Interviewer: The target is small ribosomal subunit protein eS17 from the TACK group: MGKVRIGLVKRTARKLVEMYPDIFTEDFEHNKRIVSQLIETPSKKLRNQIAGYVTRLIRLYKRTGELQYLIEQQHAEEFRAALFQQQQEQPSGQAEQQSQQTQ

The starting nanobody, numbered sequentially like the target, is: QVQLQESGGGLVQPGGSLRLSCAASGSISGYLLLGWYRQPPGKQREWVATILQDGYTIYADSVKGRFAISRDNAKNTVYLQMNDLKPEDTAVYYCNARDLVSDSWGQGTQVTVSS

Structure prediction before any mutation:
Amino acid sequence: MGKVRIGLVKRTARKLVEMYPDIFTEDFEHNKRIVSQLIETPSKKLRNQIAGYVTRLIRLYKRTGELQYLIEQQHAEEFRAALFQQQQEQPSGQAEQQSQQTQ
Amino acid sequence: QVQLQESGGGLVQPGGSLRLSCAASGSISGYLLLGWYRQPPGKQREWVATILQDGYTIYADSVKGRFAISRDNAKNTVYLQMNDLKPEDTAVYYCNARDLVSDSWGQGTQVTVSS
């Protein structure tokens, strides 16, 4: 019997909603379609559990007003980051910065 | 990563229509999310519409029924058809392409809705 780690499901769903708060809705099938494109996993059960929790988070955040706040905050942060990159110089294709090399 | 260039903005009267285009320097078929955002004068940028890789479209409530996003992967272009324009639609409109690791933005095109 595989125990699905409920903490992984919740953490992943929360991260998805925080990263993309504007594209999820209260409709499970809609959210499942989006999660399927964003998460690569061989387990349909895990993917569906994540989508289910995303749906629960969206319903909660709409009720508390928190969803609109996340949308406004994220859009402001993304726009500022893109402007700083573009203002600095910007050739094509500069993704977000990566500071790798820590092993 | 692709370079994005918007066009099609301009001055239009209330109730009018405009069609924005966003030309990419390379393939857009690999981007999971293609979208339009706008920044009204003196306000922060806000999301307008998104189209997924499979063609599914999502709109902000303020533009539902008036705007339509589409994509043409063969021409590497994203479109935003804007109908029944209102003064509050006045903004610089930005095209965006995202996947899991990259986030590309265009330079923006001005749309002004005024009598």
């Amino acid at each position: 019997m595989g125990k699905v780690r409920i903490g992984l499901v919740k953490r992943t769903a929360r991260k998805l909603v925080e990263m993309y708060p504007d594209i999820f809705t209260e409709d499970f099938e809609h959210n499942k379609r989006i999660v399927s494109q964003l998460i690569e996993t061989p387990s349909k059960k895990l993917r569906n559990q994540i989508a289910g929790y995303v749906t629960r988070l969206i319903r909660l955040y709409k009720r508390t007003g928190e969803l609109q706040y996340l949308i406004e905050q994220q859009h402001a942060e993304e726009f500022r980051a893109a402007l700083f990159q573009q203002q600095q110089e910007q050739p094509s294709g500069q993704a977000e910065q990566q500071s790798q090399q820590t092993q | 990563q692709v370079q994005l260039q918007e066009s099609g903005g301009g001055l239009v009267q209330p109730g009018g229509s405009l069609r924005l285009s966003c030309a990419a320097s390379g393939s857009i078929s690999g981007y999971l999310l293609l979208g339009w955002y706008r920044q009204p004068p003196g306000k922060q940028r806000e999301w307008v519409a998104t189209i997924l890789q499979d063609g599914y479209t999502i709109y902000a409530d303020s533009v539902k029924g008036r705007f339509a996003i589409s994509r043409d992967n063969a021409k590497n272009t994203v479109y935003l058809q804007m109908n029944d324009l209102k003064p509050e639609d006045t903004a610089v409109y930005y095209c965006n392409a995202r996947d899991l690791v990259s986030d590309s933005w265009g330079q923006g095109t001005q749309v002004t809705v005024s009598s």

Designer: Every structure and every change in binding here is a computed prediction, not a measurement.

Interviewer: What happens with L52I/I58R/L100I in the binder?

Designer: It comes out behind the start in the prediction. Two leucines, in CDR2 and CDR3, become isoleucines, which branch nearer the backbone, and position 58 in CDR2 gains a positive charge. Neither design has a reliable pose, so contacts cannot explain the result.

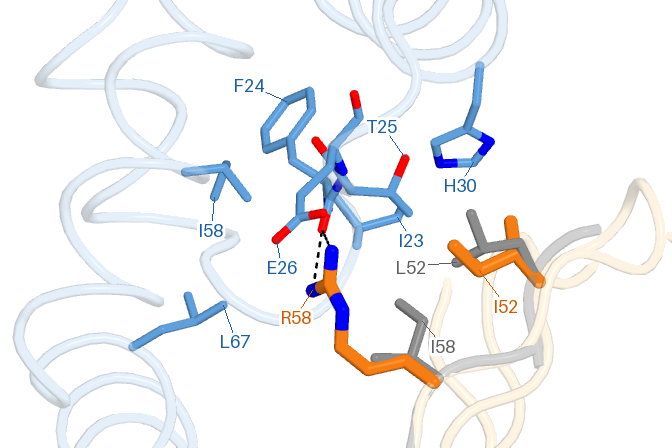
I58R and L52I near target Ile23, Phe24 and His30, with the old binder overlaid on the new pose, old side chains gray, new ones orange and target residues blue. Throughout, dashed lines are the polar contacts of just the one model drawn; the text counts only contacts that most of the models share.

Interviewer: And L32E/L33Q, in CDR1?

Designer: The prediction puts it behind. Two hydrophobic side chains become an acid and an amide. Losing nonpolar surface may matter, but no dependable pose supports that inference.

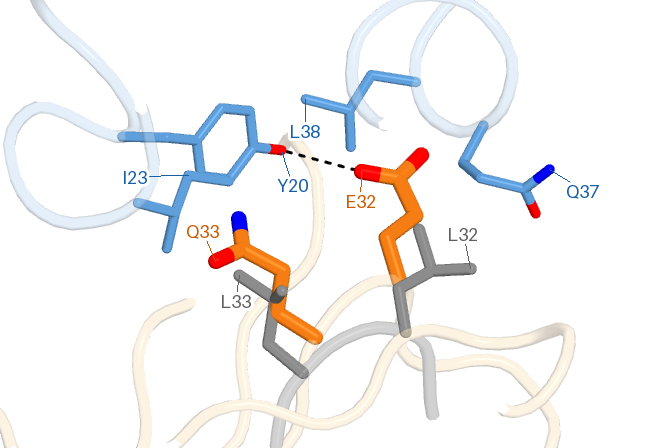
L32E/L33Q with target Tyr20, Ile23, Gln37 and Leu38.

Interviewer: What about L32I/L33E at the same positions?

Designer: That also comes out behind. Binder position 32 stays hydrophobic while 33 takes the negative charge. Both CDR1 steps remove Leu33, but neither isolates it, and the binder's placement remains uncertain.

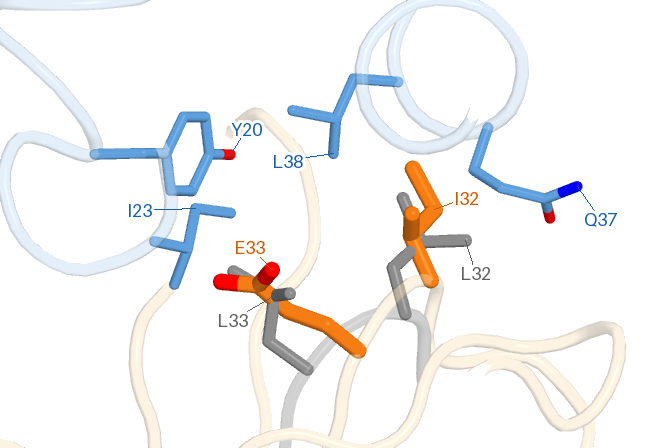
L32I/L33E with target Tyr20, Ile23, Gln37 and Leu38.

Interviewer: How does R98F fare in CDR3?

Designer: It falls behind in the prediction. An aromatic ring replaces a flexible, positive side chain, with no trustworthy contacts to interpret before or after.

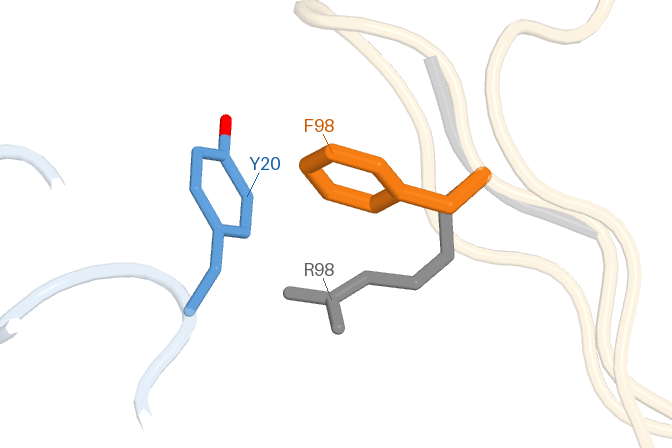
R98F near target Tyr20, with the old binder overlaid on the new pose.

Interviewer: What does I58Y do?

Designer: This step comes out behind the start. Tyrosine adds bulk and a hydroxyl to CDR2, and the binder still finds no definite position.

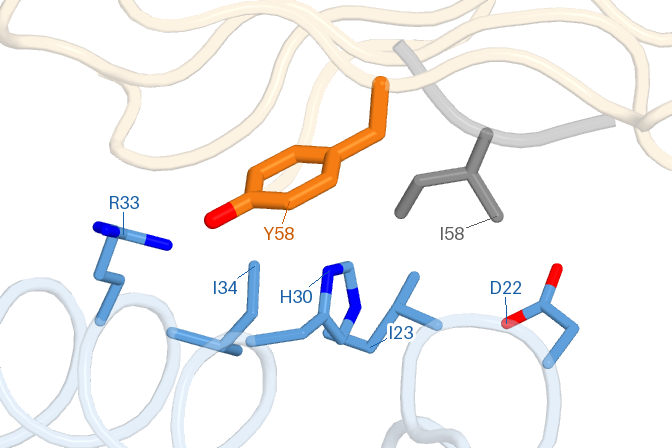
I58Y with target Asp22, Ile23, His30, Arg33 and Ile34.

Interviewer: And Y56R, nearby?

Designer: It lands behind too. CDR2 trades an aromatic face for a positive charge, but the pose is too uncertain to say why that is unfavorable.

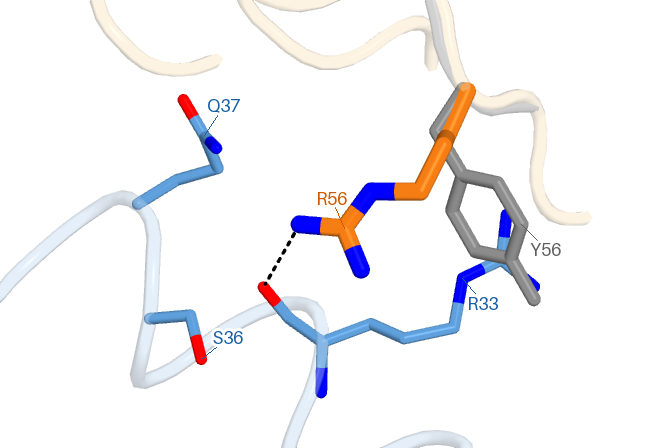
Y56R near target Arg33, Ser36 and Gln37, with the old binder overlaid on the new pose.

Interviewer: What about D54W?

Designer: The prediction places it behind. A small CDR2 acid becomes the largest aromatic residue, again without a settled pose to explain the outcome.

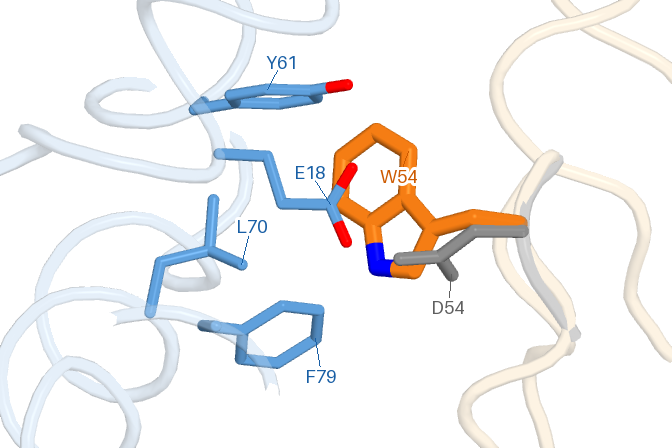
D54W near target Glu18, Tyr61, Leu70 and Phe79, with the old binder overlaid on the new pose.

Interviewer: And L33W/T50I?

Designer: That pair comes out behind, so the start remains the working design. It enlarges a CDR1 side chain and removes a CDR2 hydroxyl, but the extra hydrophobic bulk yields no convincing placement.

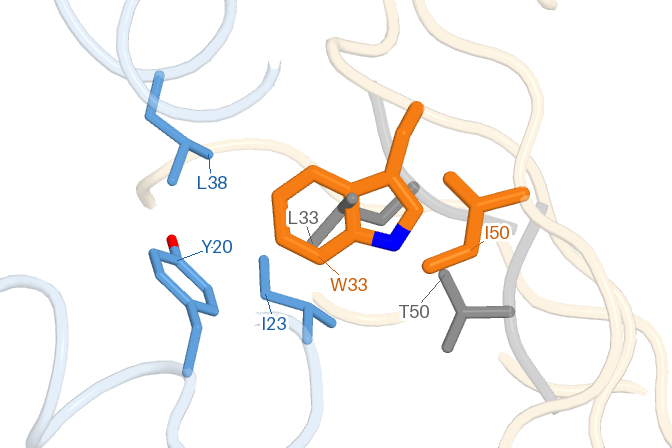
L33W/T50I with target Tyr20, Ile23 and Leu38.

Interviewer: What happens with Q53K?

Designer: It comes out ahead in the prediction and becomes the working design. With a positive lysine replacing a neutral amide in CDR2, the binder now adopts a credible pose. Yet Lys53 only grazes target Gln37, so its own contact hardly explains the gain. Its neighbors do more: binder Leu52 rests against target Ile34 and Gln37, and binder Asp54 hydrogen-bonds to that same glutamine.

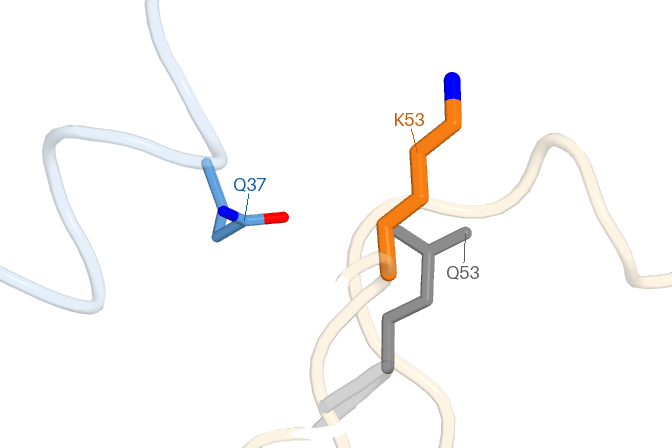
Q53K beside target Gln37.

Interviewer: From there, how does L33V/D54W/L100F do?

Designer: It comes out behind, and the pose becomes uncertain. In the working design, binder Leu33 nestles among target Tyr20, Ile23 and Leu38, while binder Leu100 brushes target Met19, Tyr20 and Leu38. Valine may be too short for the first patch, and tryptophan probably cannot reproduce Asp54's bonding to target Gln37. Neither effect can be separated from that of the new ring at 100.

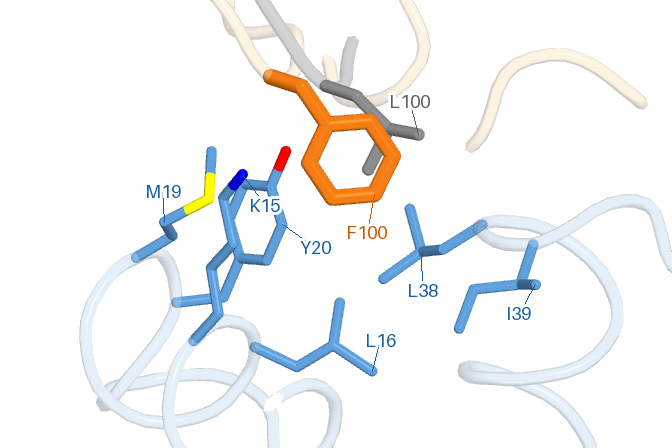
L100F with target residues including Met19, Tyr20 and Leu38.

Interviewer: What about L52M alone?

Designer: The prediction puts it ahead, and it is kept. Like leucine, methionine lies against target Ile34 and Gln37, and its unbranched chain may adapt better here. Elsewhere, binder Leu32 loses contact with target Leu38, and binder Arg98 loses its salt bridge to target Asp22, so the contacts offer no clear reason for the gain.

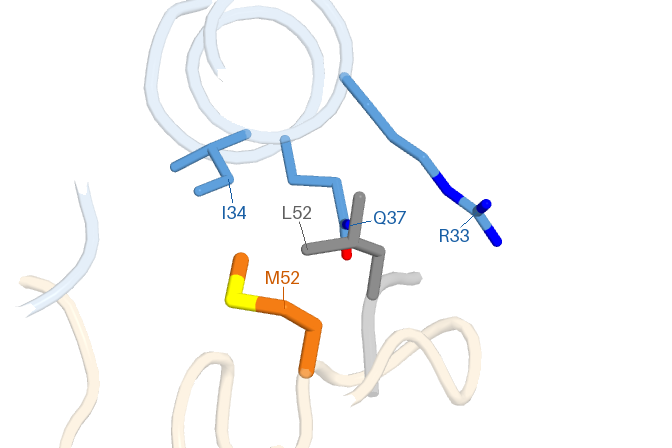
L52M with target Arg33, Ile34 and Gln37.

Interviewer: And D54Y?

Designer: That comes out far behind in the prediction. Binder Asp54 forms a salt bridge with target Arg33, plus backbone and side-chain hydrogen bonds with target Gln37. With tyrosine, no reliable pose remains. A compact acid seems to suit this polar stretch of helix much better than a large neutral ring.

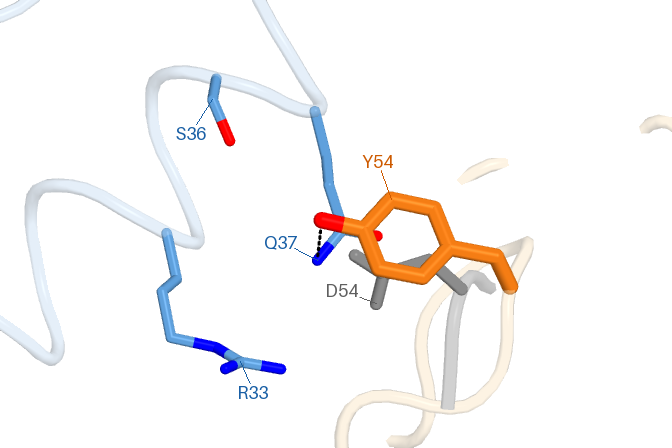
D54Y with target Arg33, Ser36 and Gln37.

Interviewer: How does M52L/R98N/V101G fare?

Designer: It comes out ahead, and all three mutations carry forward. The restored Leu52 still meets target Ile34 and Gln37. In CDR3, Arg98's salt bridge to target Glu78 and hydrogen bond to the backbone of target Met19 disappear, while the shorter Asn98 touches and hydrogen-bonds to target Tyr20. Binder Gly101 skims target Met19 and Tyr20, where valine has no consistent contact.

Elsewhere, binder Leu100 gains a backbone hydrogen bond with target Tyr20, and binder Leu32 regains target Leu38, although framework Tyr37 loses its hydrogen bond to target Asp22. A closer fit around Tyr20 plausibly helps, but no single mutation can take the credit.

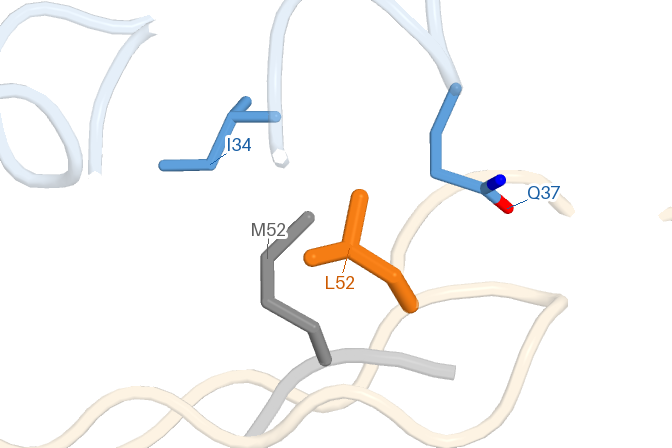
M52L with target Ile34 and Gln37.

Interviewer: What about D54V/G101N/D103E?

Designer: The prediction leaves it far behind, without a dependable pose. Valine cannot supply Asp54's charge pairing with target Arg33 or its side-chain hydrogen bonding. Asparagine adds bulk where binder Gly101 approaches the target, and glutamate preserves the negative charge that binder Asp103 holds near target Glu78. Losing Asp54 is a likely contributor, given D54Y.

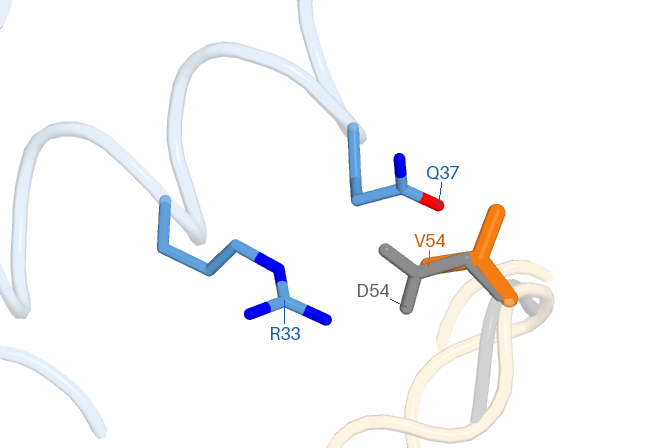
D54V near target Arg33 and Gln37, with the variant overlaid on the earlier design's pose.

Interviewer: What does L52M do in the present working design?

Designer: This time it comes out far behind, so Leu52 stays. Either residue contacts target Ile34 and Gln37, though framework Arg45 now loses its packing against target Phe79. The local contacts do not explain the reversal. The two backgrounds differ at binder positions 98 and 101, which suggests that methionine's value depends on how CDR3 seats the binder.

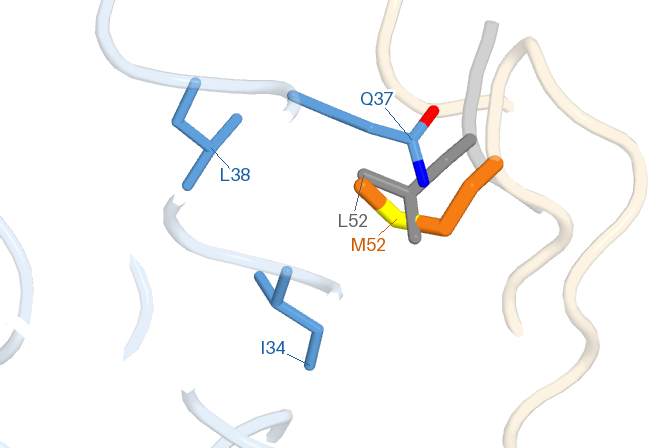
L52M with target Ile34, Gln37 and Leu38.

Interviewer: And Y56F/I58Y/L100F?

Designer: It falls far behind in the prediction, and the placement becomes unreliable. Binder Tyr56 lies against target His30 and Arg33 and hydrogen-bonds to the histidine, a bond that phenylalanine probably loses with the hydroxyl. Binder Ile58 fits against target Ile23, His30 and Ile34, and binder Leu100 against target Tyr20. Rings could crowd both sites, though the causes are entangled.

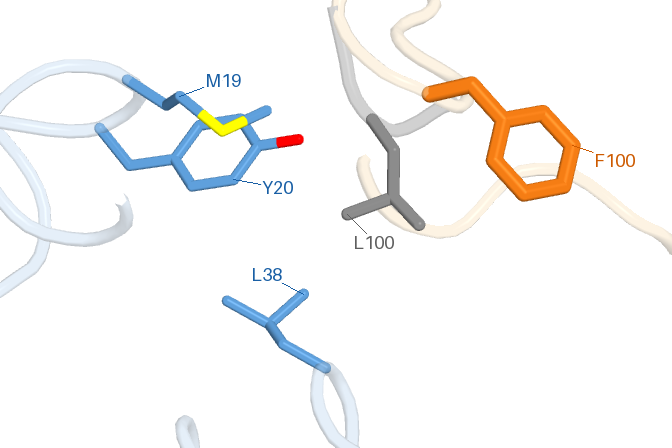
L100F near target Met19, Tyr20 and Leu38, with the variant overlaid on the earlier design's pose.

Interviewer: How about L52I/L100Y?

Designer: That pair also comes out far behind, with no convincing pose. Isoleucine's branching may disturb binder position 52's fit against target Ile34 and Gln37. Tyrosine may be too bulky to preserve Leu100's packing and backbone hydrogen bond with target Tyr20. Either mutation, or both, could be responsible.

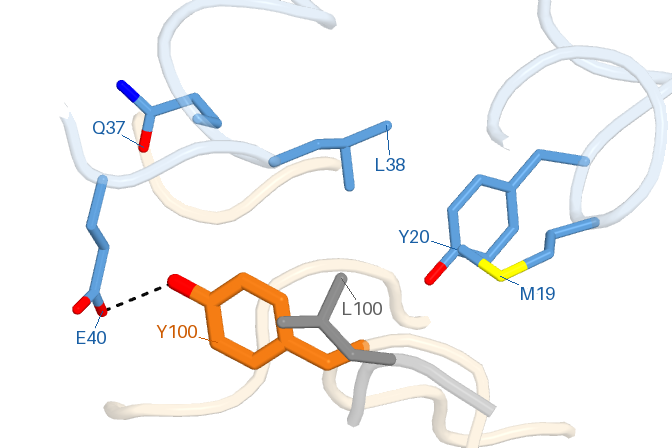
L100Y with target Met19, Tyr20, Gln37, Leu38 and Glu40.

Interviewer: What happens with Y31I/I58V?

Designer: The prediction places it ahead, and both join the working design. Binder position 31, in CDR1, makes no lasting target contact with either side chain. The smaller Val58 keeps touching target Ile23 and His30 but no longer reaches Ile34. Trimming it might ease the fit of CDR2, although the contacts reveal no obvious gain and neither mutation is isolated.

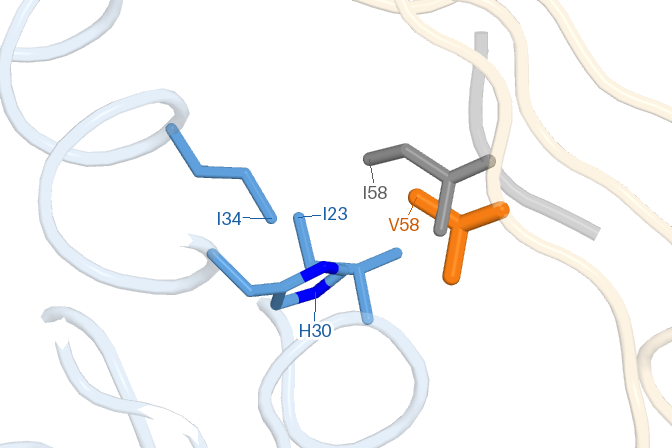
I58V with target Ile23, His30 and Ile34.

Interviewer: And L32I/D103S?

Designer: It comes out ahead in the prediction and is kept. Binder Asp103 sits near target Glu78, acid against acid, whereas Ser103 hydrogen-bonds to it. The pose shifts, and binder residue 32 exchanges its contact with target Leu38 for one with Gln37. Binder Leu100 picks up target Leu38, and framework Trp105 gains packing and a hydrogen bond with target Glu78, while framework Gln39 loses target Phe79. Relieving charge repulsion is a reasonable explanation, but L32I may contribute too.

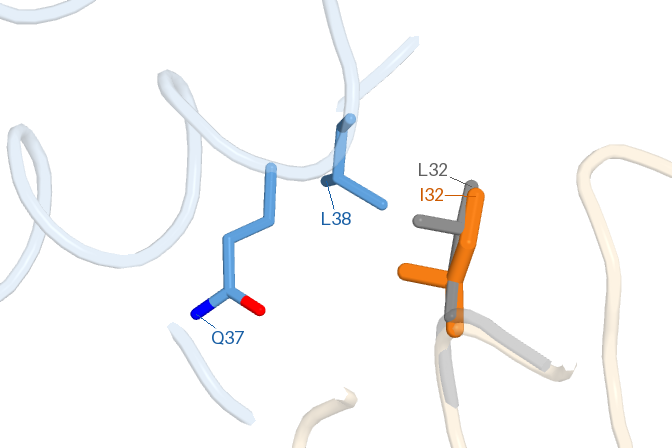
L32I with target Gln37 and Leu38.

Interviewer: Which design is best overall?

Designer: The working design after that step comes out far ahead of the start, with a confidently predicted interface. It carries Y31I/L32I/Q53K/I58V/R98N/V101G/D103S, and its sequence is: QVQLQESGGGLVQPGGSLRLSCAASGSISGIILLGWYRQPPGKQREWVATILKDGYTVYADSVKGRFAISRDNAKNTVYLQMNDLKPEDTAVYYCNANDLGSSSWGQGTQVTVSS

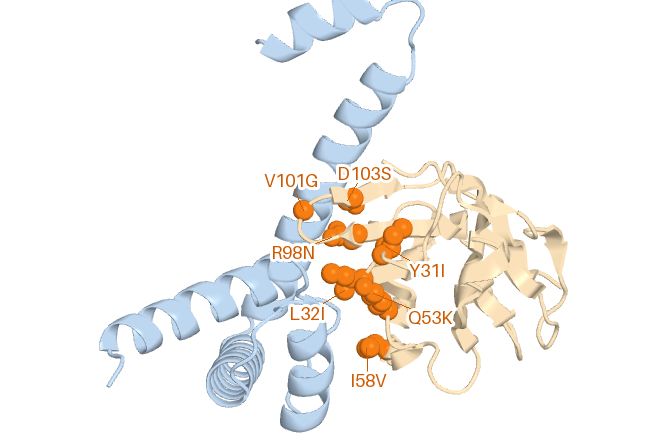
The whole final complex, with the target pale blue, the binder pale orange and side chains that differ from the start as orange spheres.

Interviewer: So what does this target want from a binder?

Designer: The predictions favor a CDR2 that complements target His30, Arg33, Ile34 and Gln37. That means a small acid at binder position 54, a hydrogen-bonding tyrosine at 56, a compact aliphatic residue at 58 and leucine at 52, where methionine helps or hurts depending on the background. Lysine at 53 is favored over glutamine, for unclear reasons.

Around target Tyr20 and Leu38, they favor binder leucines at 33 and 100, with a short amide at 98 and glycine at 101. Near target Glu78, they favor a neutral hydrogen-bond donor at binder position 103. These preferences come from combined mutations, so they are less certain individually. The framework carries part of the interface too: Trp47 meets target Asp22 and Ile23, Tyr37 and Arg45 meet target His75, and Trp105 meets target Glu78 and Ala82.

The predictions argue against replacing binder Asp54 and, more tentatively, against removing Leu33, placing aromatic rings at 58 or 100, or leaving an acid facing target Glu78.